Side-chain swaps in a nanobody against a divalent cation tolerance protein

The target is a bacterial divalent cation tolerance protein: MQPIMVTTSCANLETAQEIATHLLNRRLVACAQVSGPVTSSYWWQGAITSEAEYLVVMKSVRSLFAQIVEQLTAIHPYEVPEIVATDIVRINDGYRDWLLAELHQG

The starting nanobody, numbered sequentially rather than by an antibody scheme, is: QVQLVETGGGLVQAGGSLRLSCAASGNASRITRMGWYRQAPGKQRELVAAINSKGKAAYADSVQGRFTISRDNAKNAVYLQMNSLTPEDTAVYFCNAYLGGPPRGRDSNEYWGQGTQVTVSS

The two are predicted to dock like this:
Amino acid sequence: MQPIMVTTSCANLETAQEIATHLLNRRLVACAQVSGPVTSSYWWQGAITSEAEYLVVMKSVRSLFAQIVEQLTAIHPYEVPEIVATDIVRINDGYRDWLLAELHQG
Amino acid sequence: QVQLVETGGGLVQAGGSLRLSCAASGNASRITRMGWYRQAPGKQRELVAAINSKGKAAYADSVQGRFTISRDNAKNAVYLQMNSLTPEDTAVYFCNAYLGGPPRGRDSNEYWGQGTQVTVSS
């Protein structure tokens, strides 16, 4: 079981909380942390655009990532949402054991 | 501006079915995600089901297997088939839609209907 950290971003706090609640209730993530606002800057129509966003940072396992993508693709208001995973290369034993115990084994 | 109109609510006995419809009118050219939310008395509004422009759907755990969301992109309409209803499903149901804009939704292009009452009697 490889722990991963999954990140997505959205336009407002209510949406971030809805995403977190949805994935937690399905046991696809063990933990969800909502932070923000952050300033996101990116190219749009030939210019750099900046806007406020909220980050949702979640802990899960690699085997659940495809299901997380399926759920987020359906509920996320953006047409092309950011859904990015990174491997957790070190984790303390107690937290790992808790994380694995809370997740769906499907 | 976009207007969302829900229809199909009403009173139904437990175990019964209802089909909700929501049509978008006005300048609805780039609707992305559509969805249904509900709010029971004394509770916060919750997501029931969502469907993206490509037809991928997701459901709240409490309705999975009983409710089906679908959409007709040509009509800018979304539907919620609700089967095996229980009194816990009693709520005002709201249609929700997002319109396309900057990739990150810079302009809050989120629209809500006025809601339709669903009452499930035991």

However plausible they look, the structures and binding effects described here are all computed, not measured.

1. Binder P102, in the CDR3 loop, rests against target W44. P102L: keep or toss, binding-wise? Keep; predicted binding improves, and this variant becomes the baseline, the design on which further swaps are made. The leucine only grazes W44, while binder R33 and R104 lose their packing on target P77 and E53, respectively. The contacts do not explain the gain, though removing a proline may let the loop settle more comfortably.

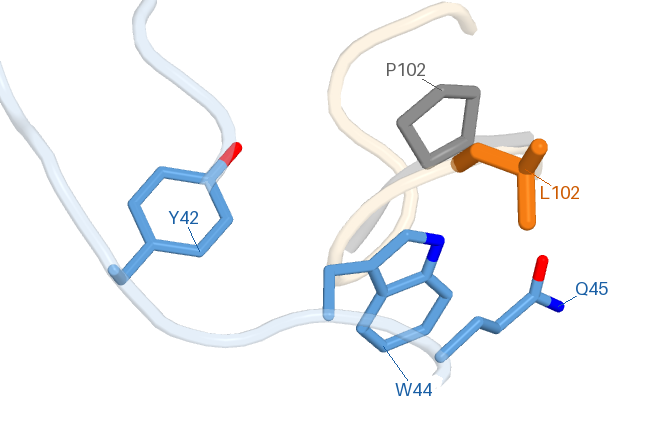
P102L is shown with the old side chain in gray, the new one in orange, and target Y42, W44 and Q45 in blue. Throughout, dashed lines are the polar contacts of just the one model drawn; a bond that most other predictions lack is treated as absent in the text.

2. In CDR3, binder R104 forms a salt bridge with target E53, lies against Y78 and V80, and shares a backbone hydrogen bond with E79. Binder G105 brushes target Y78 and E79. In which direction does R104G+G105P shift affinity? Downward; predicted affinity drops sharply, and the baseline stays. The variant cannot be placed reliably on the target. The lost arginine contacts or the stiffer backbone could be responsible, and this trial cannot separate them.

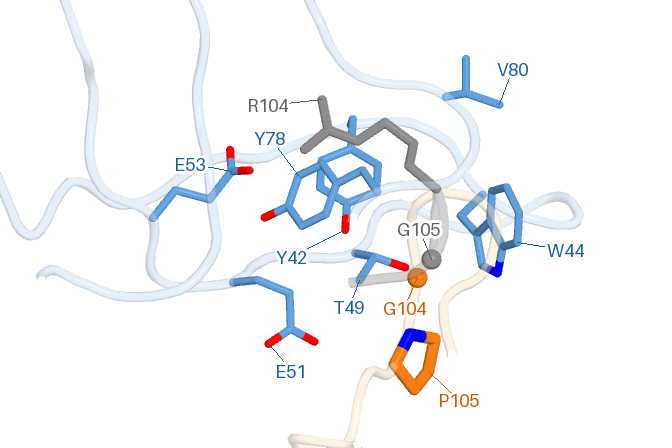
R104G+G105P is overlaid on the earlier design's pose, near target E51, E53, Y78 and V80.

3. Binder R33, in CDR1, leans on target I75 and hydrogen-bonds to its backbone. Binder R106, in CDR3, hydrogen-bonds to target Y42, pairs with the charge of E53, and also contacts E51 and Y78. What does R33F+R106H do to target engagement? Much weaker engagement is predicted, so both swaps are dropped. No trustworthy bound arrangement emerges. Removing two positive charges plausibly hurts on this acidic surface, and phenylalanine has no side-chain hydrogen bond to offer.

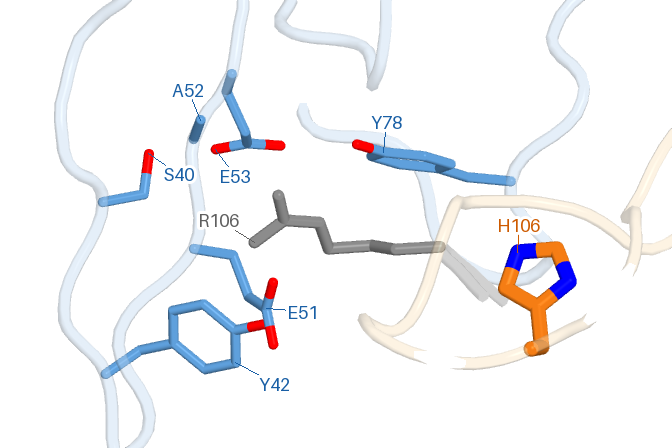
R106H is overlaid on the earlier design's pose, beside target Y42, E51, E53 and Y78.

4. In CDR1, binder T32 hydrogen-bonds to the backbone of target P77 and touches E79, while binder R33 holds target I75. In CDR3, binder P103 sits against target Y42 and W44. Would the T32N+R33L+P103H variant bind better or worse than the baseline? Far worse, by prediction, and it is discarded. Its position on the target is uncertain. Replacing R33 is common to this trial and the previous one, which casts suspicion on that change without isolating it.

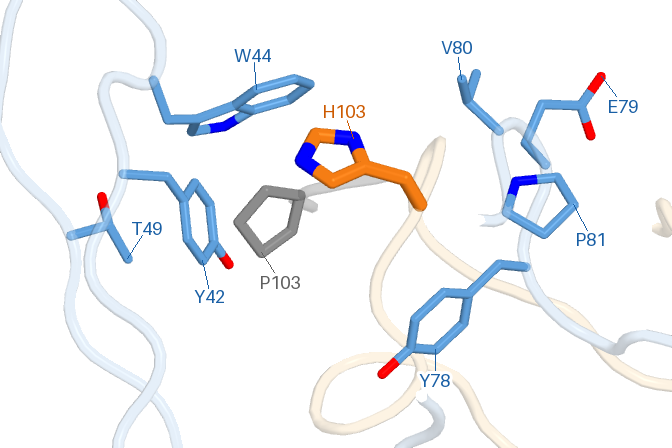
P103H is superimposed on the earlier design's pose, with target Y42, W44 and V80.

5. In CDR2, binder A50 nestles against target I75, and binder A57 just reaches target A74. A50M+A57T: keep or toss? Toss; computed binding worsens greatly. M50 still meets I75, and T57 skims target Q71 and A74. Binder R33 and R104 even gain packing on target P77 and Y42, respectively. These contacts do not account for the loss, although the larger side chains may fit poorly against the target helix.

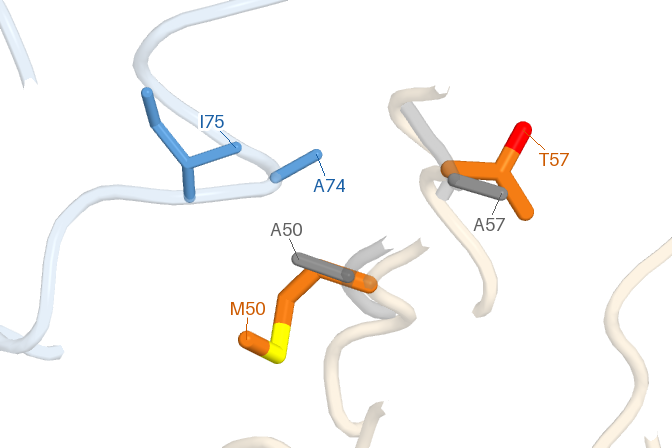
A50M+A57T is shown next to target A74 and I75.

6. Binder Y98, near the start of CDR3, lies against target P77. Which way does Y98L move affinity? Downward; a large drop is predicted, and the tyrosine stays. Leucine still contacts P77, so contact alone is apparently not enough. Aromatic rings pair well with proline rings, and the particular flat shape of tyrosine may suit this spot in a way that a branched side chain cannot.

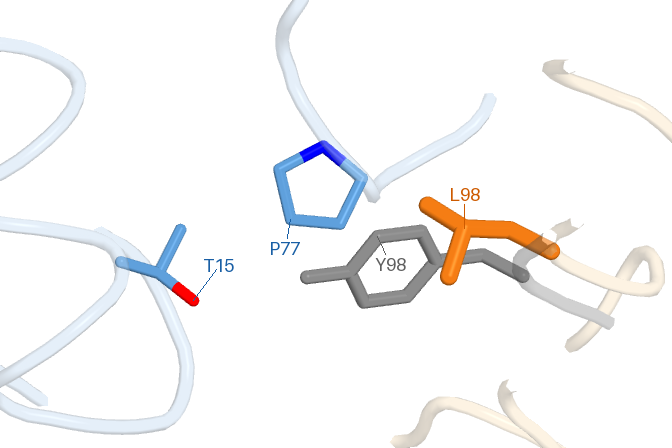
Y98L is shown with target T15 and P77.

7. Binder A58, in CDR2, touches target Q71, and binder Y98 covers target P77. What follows from A58E+Y98E for target engagement? Engagement is expected to be far weaker, and the baseline stands. There is no dependable model of this complex. Trial 6 suggests that losing Y98 could be enough, and added negative charge is probably unwelcome at a site rich in glutamates.

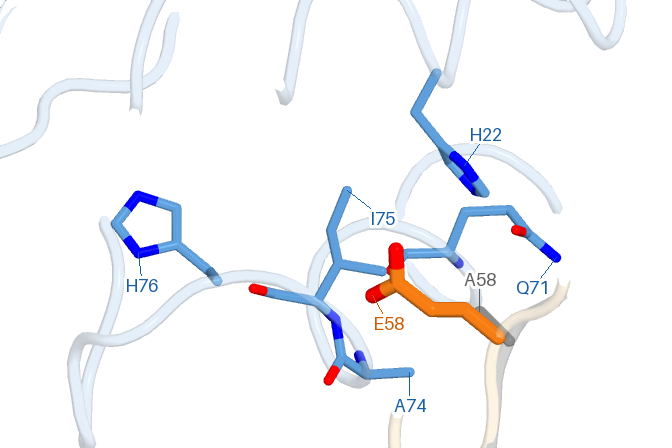
A58E is overlaid on the earlier design's pose, near target H22, Q71, A74 and I75.

8. Binder R106 has its salt bridge to target E53, its hydrogen bond to Y42, and further contact with E51 and Y78. Would R106H alone bind better or worse than the baseline? Neither; predicted binding is about the same, and R106 is retained. Histidine gives up most of those contacts but rests on target E51 and hydrogen-bonds to it, which may compensate. This points to R33F as the likelier cause of the loss in trial 3.

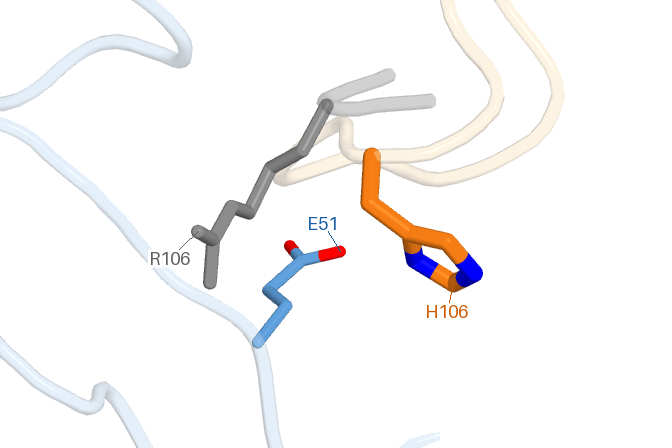
R106H is shown beside target E51, with the old binder laid onto the new pose.

9. Binder A50 contacts target I75, binder A57 grazes target A74, and binder R104 engages target E53, Y78, E79 and V80. A50F+A57W+R104Y: keep or toss? Toss; modelled binding is far worse, with no reliable placement on the target. As in trial 5, both CDR2 alanines grow, so crowding is a reasonable guess. The loss of the arginine's salt bridge may also contribute.

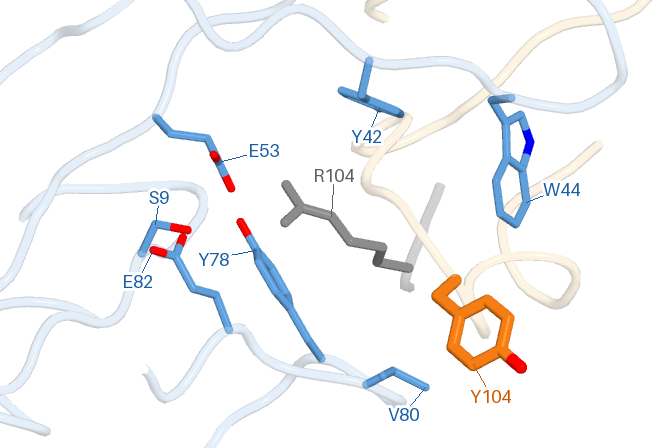
R104Y is shown among target Y42, W44, E53, Y78 and V80.

10. Binder T32 contacts target P77 and E79, binder R104 pairs with target E53, and binder S108, in CDR3, scarcely reaches target P77. In which direction does T32N+R104G+S108L shift affinity? Upward; predicted affinity rises, and all three swaps enter the baseline. N32 preserves the threonine's contacts, G104 makes only glancing ones, and L108 settles on target P77 and Y78. Binder R33 gains a salt bridge to target E18, and binder G100 and G101 form backbone hydrogen bonds with target E79. Nonpolar packing and a more pliable loop may outweigh the lost arginine, though no single swap can take the credit.

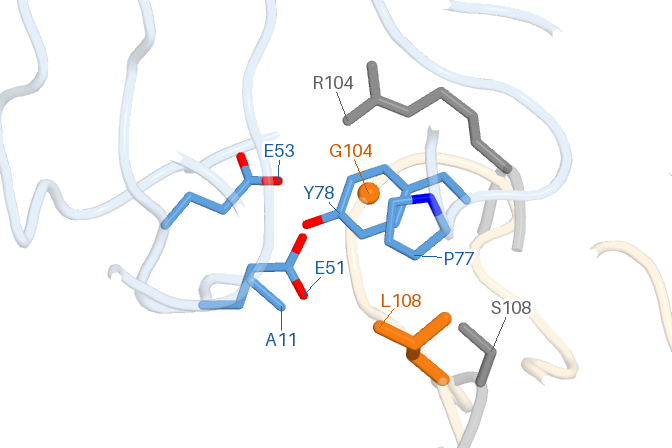
R104G+S108L is shown near target E51, E53, P77 and Y78, with the old binder laid onto the new pose.

11. The backbone of binder G105 now hydrogen-bonds to target E51 and Y78. What is the consequence of G105P for target engagement? Far weaker engagement is predicted, and glycine stays. No convincing complex is found. Proline lacks a backbone NH and restricts how the chain bends, which probably disrupts this version of the loop. The same swap may explain trial 2.

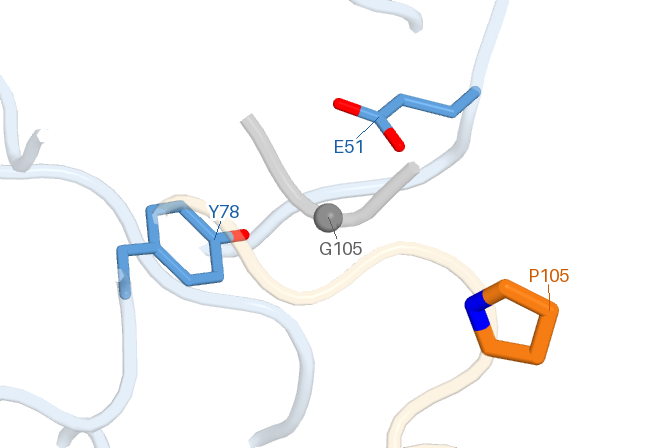
G105P is superimposed on the earlier design's pose, beside target E51 and Y78.

12. Binder A50 sits on target I75, and binder P103 on target W44. Would A50V+P103F bind better or worse than the baseline? Neither; the prediction is about level, and the swaps are not adopted. V50 still meets I75, while F103 spreads across target Y42, W44 and V80. Binder L102 gains backbone hydrogen bonds to target E79 and V80, but those from binder G100 to E79 and G101 to V80 disappear, and binder L47 leaves I75. Gains and losses may simply cancel.

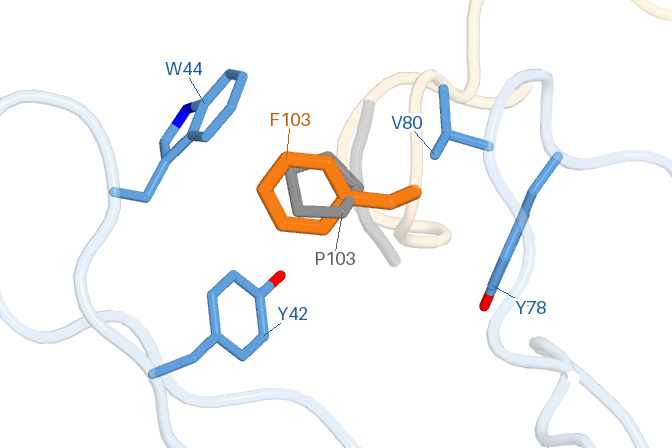
P103F is shown with target Y42, W44, Y78 and V80.

13. Binder P103 still rests on the ring of target W44. P103D: keep or toss, binding-wise? Toss; predicted binding worsens. Aspartate only brushes target Y42, and target E79 loses both its packing with binder N32 and its backbone bonds to binder G100 and G101. A small, charged side chain probably suits this aromatic patch poorly, and nearby target glutamates may repel it.

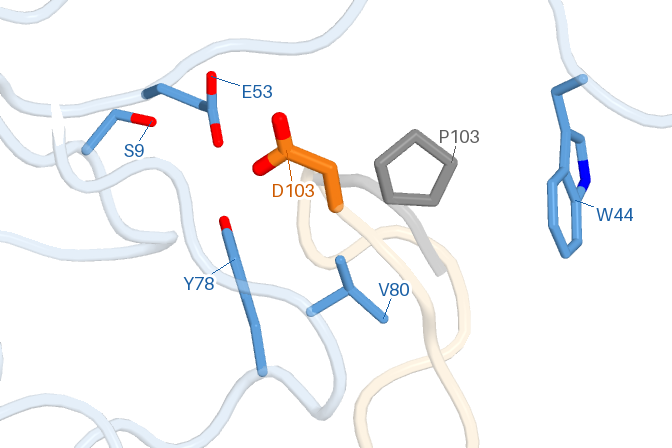
P103D is shown with target W44, E53, Y78 and V80.

14. Binder Y59, in CDR2, hydrogen-bonds through its backbone to target R26, and binder P103 touches target W44. Which way does Y59P+P103V move affinity? Upward; affinity is predicted to rise, and the pair joins the baseline. P59 preserves the bond to R26, and V103 contacts target W44 and V80. The CDR3 backbone bonds shift toward binder L102 as in trial 12, and binder framework residue D61 meets target N25. Valine plausibly fits the nonpolar patch well, but its effect cannot be separated from that of P59.

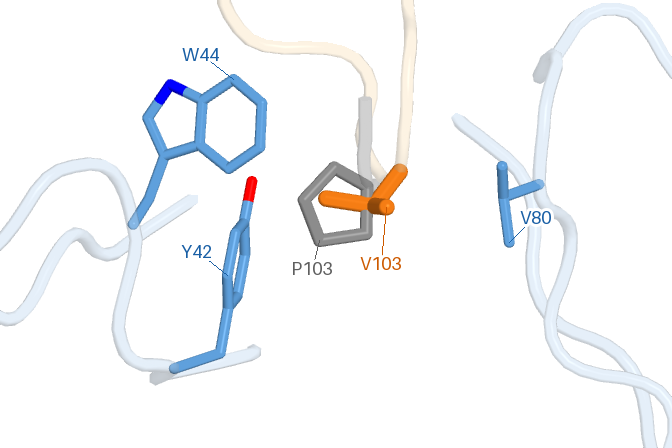
P103V is shown next to target Y42, W44 and V80.

15. Binder Y98 lies on target P77, while binder G104 lightly touches target Y42, E51, E53 and Y78. What does Y98R+G104T do to target engagement? Computed engagement is much weaker, so the baseline is unchanged. The bound arrangement is too uncertain to interpret. Losing the tyrosine again seems a likely cause, and threonine may also hinder a turn that glycine makes easily.

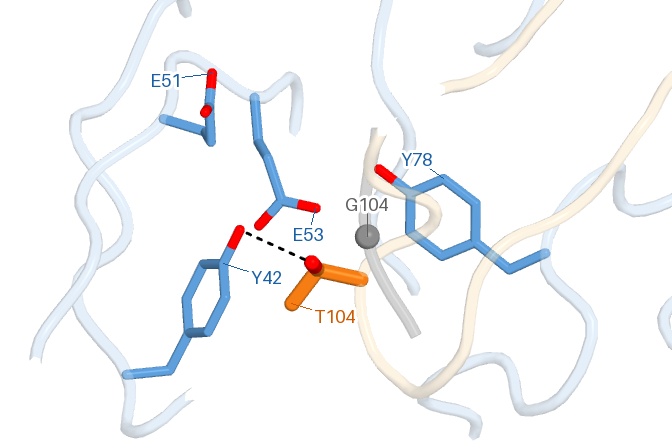
G104T is shown among target Y42, E51, E53 and Y78.

16. Binder K56, in CDR2, skims target A74. Binder V103 contacts target W44 and V80, and the backbone of binder G105 bonds to target E51 and Y78. Would K56T+V103H+G105P bind better or worse than the baseline? Neither; predicted binding is about the same, and the baseline stays. T56 meets target E70, H103 lies on target Y42 and W44, and P105 fits against target A11, E51, E53 and Y78. Binder N32 gains a hydrogen bond to the backbone of target Y78, and binder R106 trades its T49 packing and backbone bond to E51 on the target for a salt bridge with E51. The cost of P105 thus appears to depend on its neighbors, or is offset here by the other swaps.

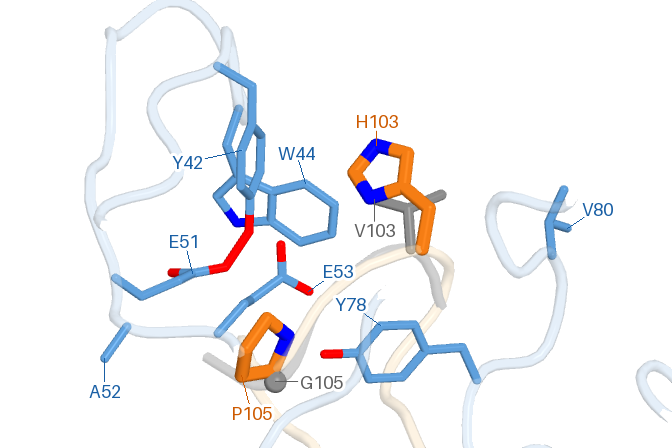
V103H+G105P is shown with target Y42, W44, E51, E53 and Y78.

17. Binder R30, in CDR1, forms a salt bridge with target E79. Binder Y98 covers target P77, and binder G105 bonds to target E51 and Y78. R30Y+Y98S+G105S: keep or toss? Toss; binding is predicted to worsen greatly, and the variant finds no well-defined position. The swaps remove a charge pair, the ring against P77 and some loop freedom together. Earlier trials make Y98S a strong suspect, without clearing the others.

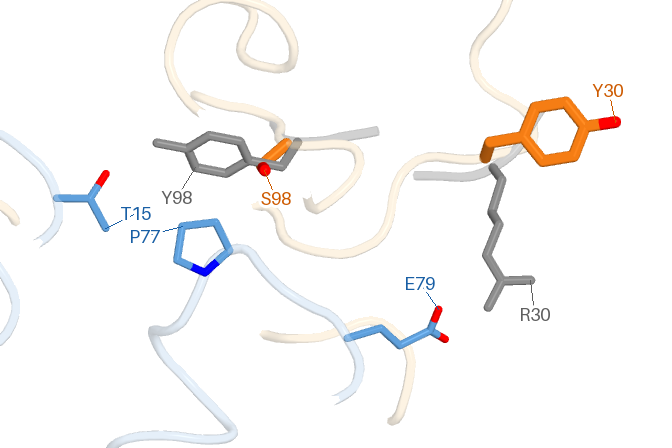
R30Y+Y98S is overlaid on the earlier design's pose, near target T15, P77 and E79.

18. Binder N52, in CDR2, hydrogen-bonds to the backbone of target T73. Binder G104 grazes the patch around target E51 and Y78, to which binder G105 bonds. In which direction does N52Y+G104A+G105N shift affinity? Downward; modelled affinity falls steeply, and none of the swaps is kept. No reliable structure shows why. Tyrosine may be too long to reproduce the asparagine's bond, and replacing both glycines may strain CDR3.

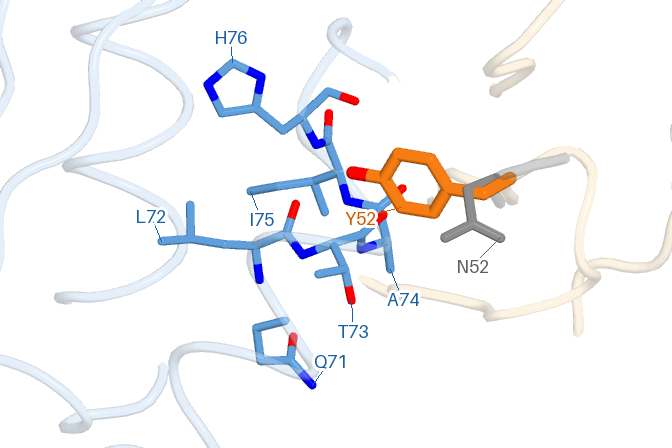
N52Y is superimposed on the earlier design's pose, beside target T73, A74 and I75.

19. Binder Y98 touches target P77, binder V103 touches target W44 and V80, and binder L108 spans target P77 and Y78. What follows from Y98W+V103I+L108F for target engagement? Far weaker engagement is predicted, and the baseline holds. W98 adds contact with target T15 and I103 with target Y42, but F108 no longer rests on Y78, and binder L47 loses target I75. Enlarging two side chains around P77 may unsettle the fit, although no swap is tested alone.

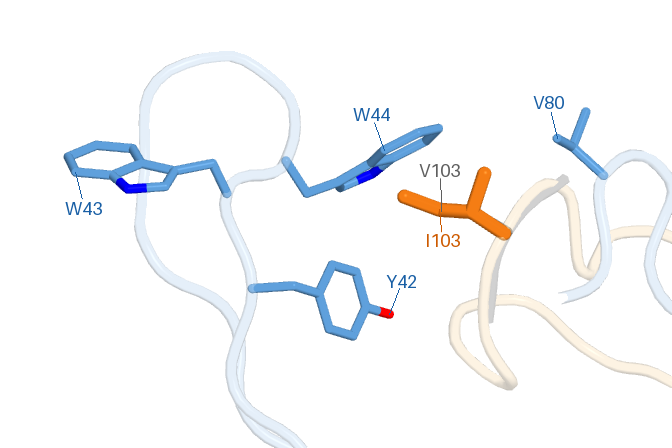
V103I is shown with target Y42, W43, W44 and V80.

The best design overall comes from trial 14. It carries T32N+Y59P+P102L+P103V+R104G+S108L and is predicted to bind far better than the starting nanobody.

Its sequence is: QVQLVETGGGLVQAGGSLRLSCAASGNASRINRMGWYRQAPGKQRELVAAINSKGKAAPADSVQGRFTISRDNAKNAVYLQMNSLTPEDTAVYFCNAYLGGLVGGRDLNEYWGQGTQVTVSS

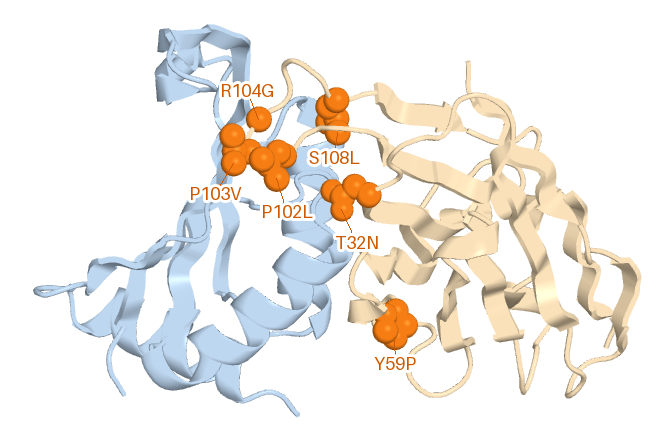
The whole final complex shows the target in pale blue and the binder in pale orange, with side chains that differ from the start as orange spheres.

The predictions favor a binder that surrounds the target loop from P77 to V80. Binder Y98 and L108 supply an aromatic ring and a medium-sized nonpolar side chain against target P77, while the backbone of binder G101 and L102 pairs with the target's at E79 and V80. Leucine is favored over proline at binder position 102. Position 103 prefers an uncharged side chain against target W44: valine appears in the best design, and phenylalanine and histidine are tolerated in some combinations. Glycines at 104 and 105 suit the final loop, and position 106 can accept histidine, at least in an earlier baseline.

Along the target helices, the favored design holds I75 with binder R33, L47 and a small residue at 50, and bonds to the target's T73 backbone through binder N52. Binder R30, R33 and R45 pair with target E79, E18 and E14, respectively, though none of these arginines is changed alone.

The predictions argue against replacing binder Y98, since every variant that does so fares far worse, even if only Y98L isolates the effect. They also disfavor aspartate at 103 and make proline at 105 a risk that depends on context. With less certainty, because the swaps come in groups, they discourage removing R33, enlarging 50 and 57 together, and crowding target P77 with bigger rings.